User: The target is an arrestin-like N-terminal domain-containing protein.

Target sequence: MTVCILAIWGERIRSYVSRPRLELRLHDSRGDLTWRRGGVQTIYYHVKVRNKRQWAAARHVRILCSSIWKKAADGSFVQEPLAFPVQLTWPFRKVEEMPTIVVDDICDFGYLDVDSDQFKPSLYVYPNNFRGLVGTRETVRFGLIAKADNFTSKRPCVLEVSWDGKWNADLEEMQKHLVVREL

Starting minibinder: DPEARMRKMGKNGKPVNEDKLFELLAEFFNDPDDPDSYAPGKQALRAALKRVGVKVSKKQFEDIHERLRKAL

In silico complex, binder last:
């Protein structure tokens, strides 16, 4: 009896402390100015993926958009259809899953090219009729979750994107036009 | 594996070989088979250097960032 109880509780304690705990946050609301192939100016926004248990590395990490909500004419947010969660890209495009996160890292969220009329979540694969594109004078909310071998987010990190359609390469000024914020 | 080679570079307490670091970062970020390849922005580059434990001066960082952009 006593030996079996201690073994069961010992196993439960080891299981609990061996699990990573990932937290998602908007990394920087100003974005990150960069260039696409061909010299196209692009602003990227990132999600910070923080492991709150640094002794338990997170493995095979994916960041997924699990829900999309668009602001309707009456100001309410209406959920858009999304058949399955879609995966955000890592800045290292050859890596579909981040193999290890001990402390933290950043994941792509979305981007706006200078010559584009839409902000786009950065996805490996876009579903047909994807409803998560943000046009001029639109406001969209994205529910983001993290998954790893032994961790799944309980509550989404919600990011809201709003764009008035104007571009400025000065990111401080651009924040007046393309607003990305954590709710 | 460019990530493993960059980690070795970061373990040395001596100044980083900027040309070698650029070559490894270019191999790491640029995929000739990916038409959507970008030069990393400063946030992405800083995160990559942190991930592999390589420390660079402010001047080295700016030079590498510019070289990666031009190599695109």
């Amino acid at each position: 009896m006593t030996v079996c109880i201690l073994a069961i509780w010992g196993e439960r304690i080891r299981s609990y402390v061996s699990r990573p705990r990932l937290e998602l946050r908007l990394h920087d609301s100003r974005g990150d100015l960069t260039w696409r192939r061909g010299g196209v100016q692009t602003i990227y926004y990132h999600v910070k993926v923080r492991n709150k248990r640094q002794w338990a590395a997170a493995r095979h990490v994916r960041i997924l958009c699990s829900s999309i909500w668009k602001k309707a004419a009456d100001g309410s947010f209406v959920q858009e259809p999304l058949a399955f969660p879609v995966q955000l890209t890592w800045p290292f495009r050859k890596v579909e899953e981040m193999p290890t996160i001990v402390v933290d890292d950043i994941c792509d969220f979305g981007y706006l090219d200078v010559d584009s009329d839409q902000f786009k979540p950065s996805l490996y694969v876009y579903p047909n009729n994807f409803r998560g594109l943000v046009g001029t004078r639109e406001t969209v909310r994205f529910g983001l979750i993290a998954k790893a071998d032994n961790f799944t987010s309980k509550r989404p990190c919600v990011l809201e994107v709003s764009w008035d359609g104007k571009w400025n390469a000065d990111l401080e000024e651009m924040q007046k036009h393309l607003v990305v914020r954590e709710l | 594996d460019p990530e493993a080679r960059m980690r070795k570079m970061g373990k040395n307490g001596k100044p980083v070989n900027e040309d070698k670091l650029f070559e490894l970062l270019a191999e790491f970020f640029n995929d000739p088979d990916d038409p959507d390849s970008y030069a990393p922005g400063k946030q992405a580059l800083r995160a990559a250097l942190k991930r592999v434990g390589v420390k660079v001066s402010k001047k080295q960082f700016e030079d590498i960032h510019e070289r990666l952009r031009k190599a695109l």

Reply: All structures and binding effects here are computational predictions, not experimental measurements.

User: The first trial changes the binder's F to L at position 28 and A to H at position 39. F28 rests against target F92, and A39's backbone hydrogen-bonds to target T34 and W35. Is the binder likely to be stickier?

Reply: No, likely about unchanged, so the starting design stays. L28 still meets target F92, while H39 loses the backbone bonds. Binder N30 gains a hydrogen bond to target R37, perhaps compensating.

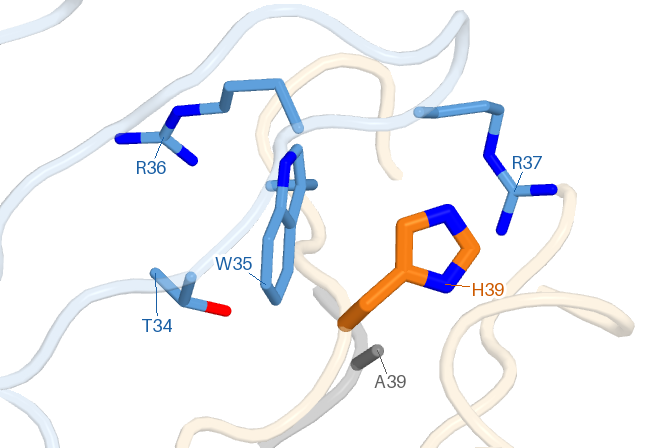
A to H at position 39 near target T34 and W35, with old side chains gray, new ones orange and target residues blue. The close-ups each come from a single predicted structure, whose polar contacts are dashed; the discussion ignores those that don't recur across predictions.

User: Next come E to W at position 27, Y to G at 38 and G to K at 41. E27 grazes target K94, loop residue Y38 lies against target R36 and Y44, and G41's backbone bonds to target T34. Would the binder hold on more firmly?

Reply: No, far less firmly in the prediction, which finds no reliable bound arrangement. Removing the ring at 38 or crowding position 41 could be responsible.

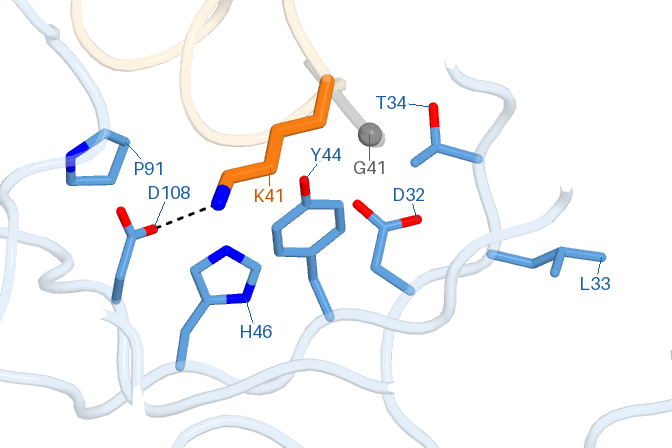
G to K at position 41, with target D32, L33 and T34.

User: Take F to A at position 29 and Q to N at 43, both in helices. F29 touches target F92; Q43 hydrogen-bonds to target D28, G31, D32 and H46. Keep or drop?

Reply: Either way; predicted binding hardly shifts, and the starting design stays. A29 still touches target F92, now joined by binder P40. The shorter N43 keeps the bonds to target D28 and D32, which may suffice.

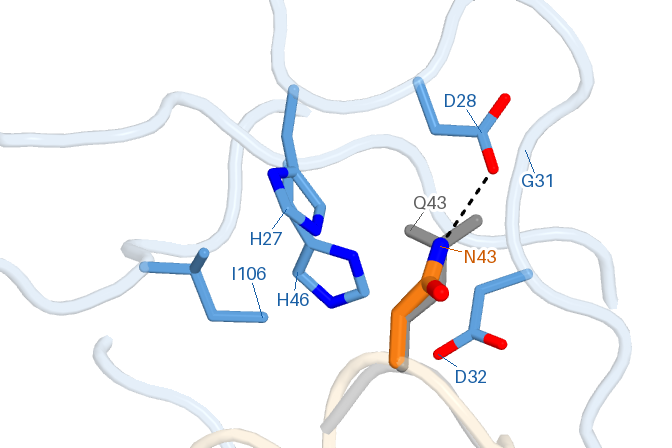
Q to N at position 43, with target H27, D28, D32 and H46.

User: Now D to N at position 36 and S to E at 37, in the loop. D36 skims target R36 and R93; S37 pairs backbones with target R37. True or false: this favors binding.

Reply: True, as predicted, and this becomes the best design so far. N36 gains a backbone bond to target R37 and contact with K94, while E37 keeps the pairing. Binder Y38 now reaches target Y111 and D113. The loop probably seats better, though neither edit can be credited alone.

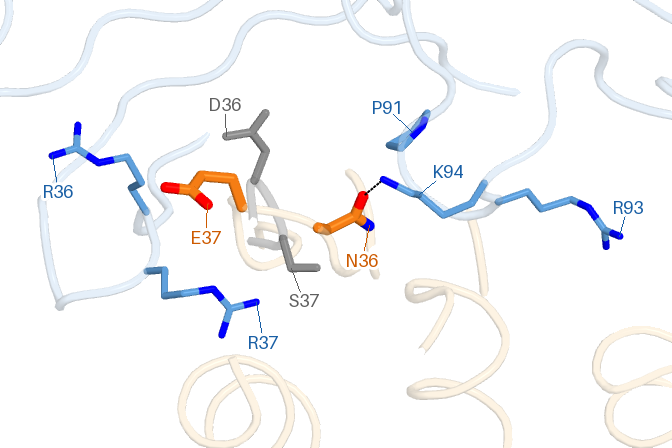
D to N at position 36 and S to E at 37, with target R36, R37 and K94.

User: On that design, try Y to W at position 38, K to V at 50 and L to V at 72. Y38 contacts target R36, T42, Y44, Y111 and D113; K50 forms a salt bridge with target D104; terminal L72 lies along target R36 and R37. Likely stickier?

Reply: No, likely about the same, so these are not carried forward. W38 sits against target T34 and Y44, and V72 against target W35 and R36. V50 loses its salt bridge, but a new one between binder D34 and target R37 may offset that.

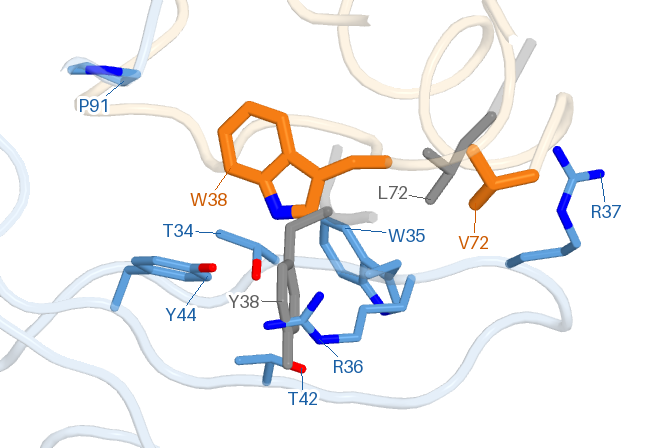
Y to W at position 38 and L to V at 72, with target T34, W35, R36 and Y44.

User: What about Y to R at position 38, A to S at 44 and L to Q at 72? Y38 and L72 both touch target R36, and A44's backbone bonds to target D32. Would the grip be firmer?

Reply: No, about as firm in the model, so nothing is adopted. R38 trades target D113 for a salt bridge with D108, Q72 bonds to target R36's backbone, and S44 keeps the backbone bond. The exchanges seem to balance.

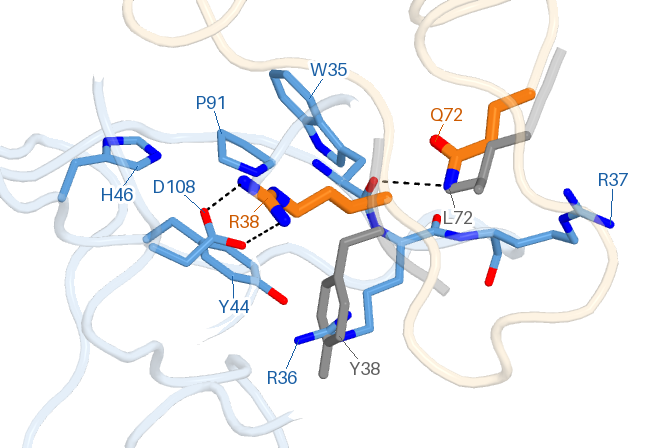
Y to R at position 38 and L to Q at 72, with target R36, Y44 and D108.

User: Consider N to Q at position 30, D to S at 34 and L to A at 72. N30 has no lasting contact, D34 pairs with target K94, and L72 leans on target R36 and R37. Keep or drop?

Reply: Drop it; predicted binding suffers. Q30 and S34 make no stable contact, though binder D31 picks up target K94. A72 only bonds to target G38's backbone, so lost packing may contribute.

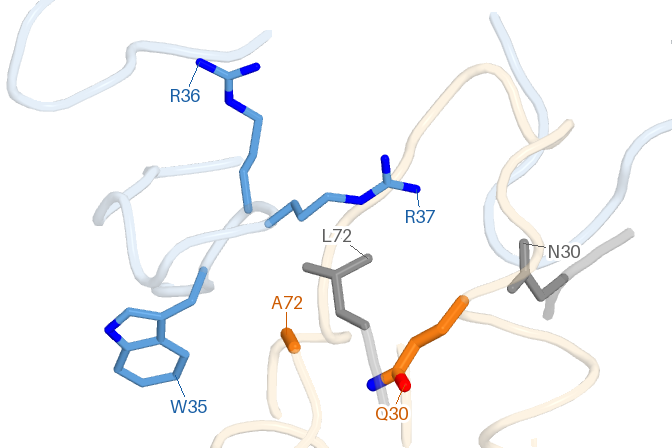
L to A at position 72 and N to Q at 30, with target W35, R36 and R37.

User: Then N to E at position 36 and Y to L at 38. N36 contacts target R37 and K94, and Y38's contacts include a hydrogen bond to target D113. True or false: this favors binding.

Reply: False; it is predicted to disfavor binding. E36's backbone bonds to target R36 instead. L38 nestles against target T34 through R36, T42 and Y44, but its side chain cannot hydrogen-bond. Either change could matter.

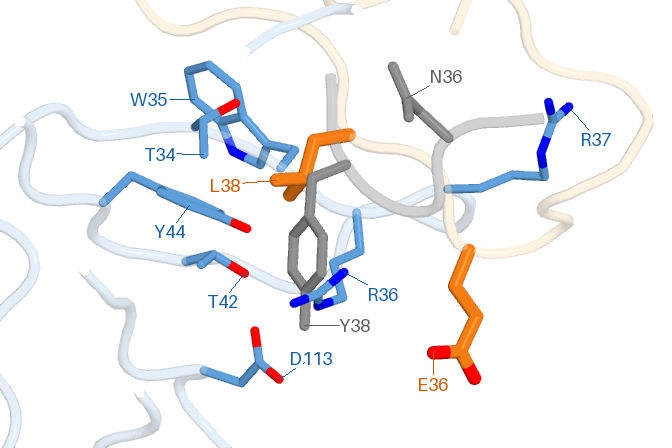
Y to L at position 38 and N to E at 36, with target R36, Y44 and D113.

User: Pair N to E at position 36 with P to M at 40. N36 again starts against target R37 and K94; P40 just brushes target T34. Likely stickier?

Reply: No, likely far less sticky. Both new residues hardly reach the target, and binder E37 loses its backbone pairing with target R37. Proline's rigidity may hold the loop in shape, though E36 features in both setbacks.

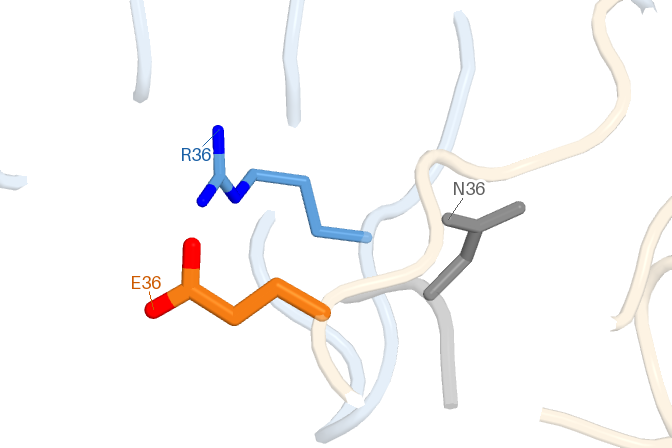
N to E at position 36 near target R36, with the old binder overlaid on the new pose.

User: Now two helix edits: F to E at position 28 and R to A at 51. F28 touches target F92 and R93. R51 contacts target F92, M98 and T100, and forms a salt bridge with D105. Would it hold more firmly?

Reply: No, less firmly, by prediction. E28 and A51 make only glancing contact. Losing both nonpolar packing and the charge pair is the probable cost.

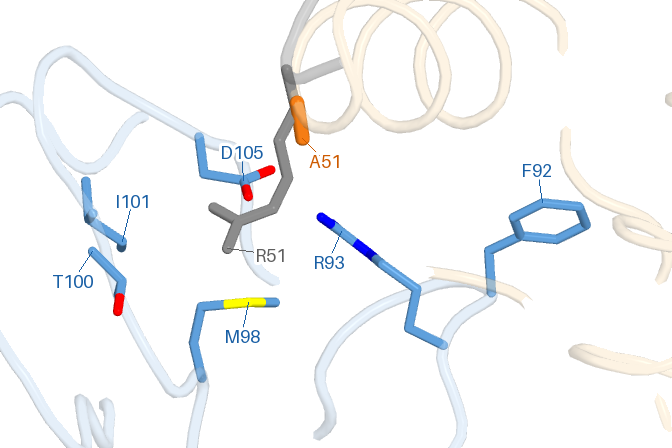
R to A at position 51, with target F92, M98, T100 and D105.

User: Next, K to Y at position 42 and A to G at 48, in the third helix. K42's backbone bonds to target D32, and A48 touches target F92. Keep or drop?

Reply: Drop it; computed binding weakens. Y42 keeps the backbone bond, but G48 and binder R51 lose their packing against target F92. Glycine removes a methyl group and may also loosen the helix.

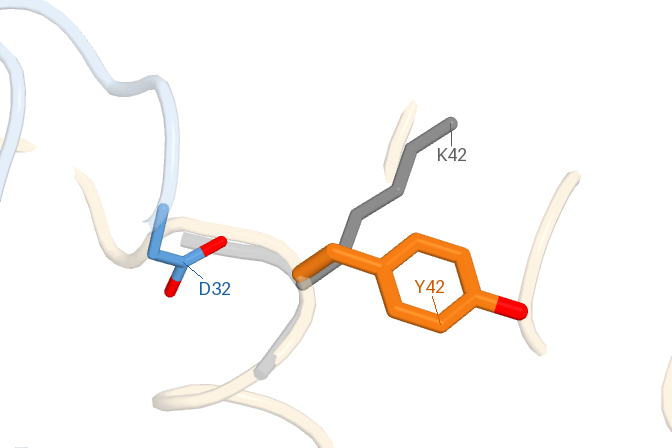
K to Y at position 42, with target D32.

User: Try Y to M at position 38, R to S at 51 and L to D at 72. Y38 bonds to target D113, R51 pairs with target D105, and L72 rests on target R36 and R37. True or false: this favors binding.

Reply: False; modelled binding declines. M38 touches target T34, R36 and Y44 without a hydrogen bond, and S51 loses the salt bridge. D72 scarcely meets the target arginines despite its opposite charge. Each loss may contribute.

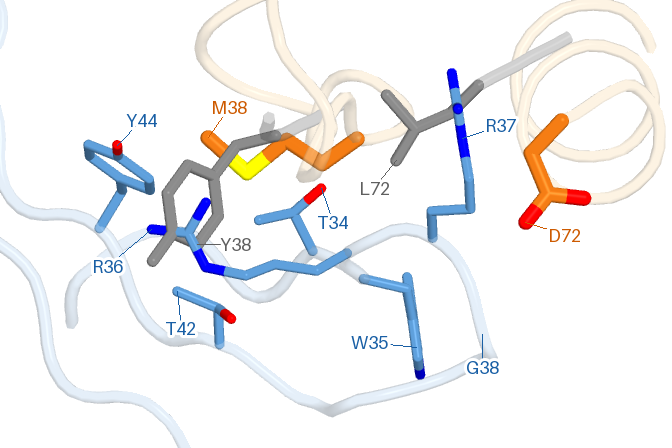
Y to M at position 38 and L to D at 72, with target R36, R37 and Y44.

User: Take N to D at position 30, E to H at 37 and Y to R at 38. N30 has no stable partner, E37 pairs backbones with target R37, and Y38 spans target Y44 to D113. Likely stickier?

Reply: Yes, likely stickier, making this the best design so far. D30 forms a salt bridge with target R37, which H37 also lies against and hydrogen-bonds. R38 touches target T34, Y44 and F92 and pairs with D108. Complementary charges plausibly help, but R38 brings no net gain with its earlier partners, so credit stays with the combination.

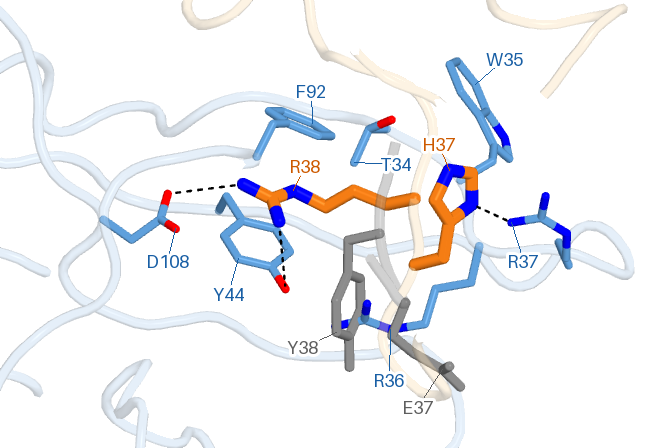
Y to R at position 38 and E to H at 37, with target R37, Y44, F92 and D108.

User: From there, change P to I at position 40, G to H at 41 and R to L at 69. P40 rests on target F92, G41 skirts target D32 through T34, and R69 lies against target W35. Would it hold more firmly?

Reply: No, it is predicted to hold far less firmly, with no dependable placement on the target. This turn may need proline's rigidity and glycine's small size, though L69 could also be responsible.

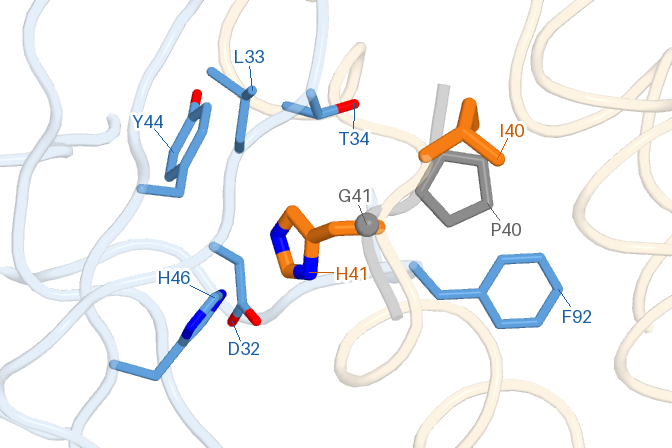
G to H at position 41 and P to I at 40, with target D32, T34 and F92.

User: Now R to Y at position 38 and Q to N at 43. R38 pairs with target D108, and Q43 bonds to target G31, D32 and H46. Keep or drop?

Reply: Drop it; predicted binding falls. Y38 hydrogen-bonds to target H46 and D108, while N43 swaps target G31 and H46 for D28. Since N43 is tolerated earlier, the lost salt bridge is the likelier cause, though it isn't isolated.

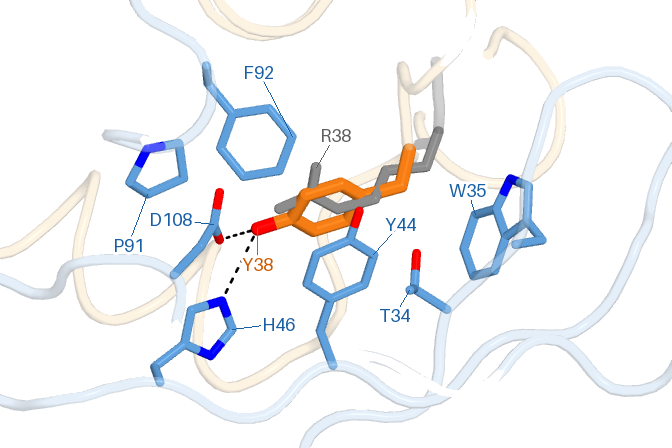
R to Y at position 38, with target Y44, H46 and D108.

User: Which design is best overall?

Reply: The one carrying D30, N36, H37 and R38, predicted to bind better than the start, with a confidently modelled interface: DPEARMRKMGKNGKPVNEDKLFELLAEFFDDPDDPNHRAPGKQALRAALKRVGVKVSKKQFEDIHERLRKAL

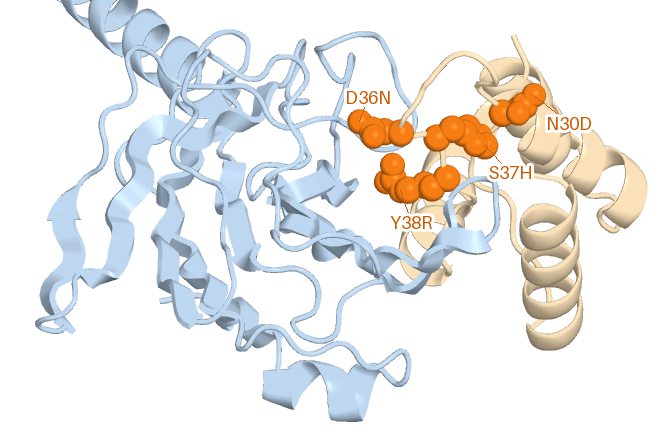
The final complex, target pale blue and binder pale orange, with side chains that differ from the start as orange spheres.

User: What does this target want from a binder?

Reply: The predictions favor a binder loop and helix start whose backbone, at 36, 39, 42 and 44, bonds to target D32 and T34 through R36. They favor complementary charges: binder D30 and D31 facing target R37 and K94, and binder R38, K50 and R51 facing target D108, D104 and D105, although K50 appears dispensable. Polar N36, H37 and Q43 add hydrogen bonds, while binder F29 and P40 cover target F92, and binder R69 covers target W35.

They disfavor replacing P40 or G41, shortening R51, and placing E at 36, G, L or M at 38, G at 48, or A or D at 72. Each warning comes from combined edits, so individual blame remains an inference.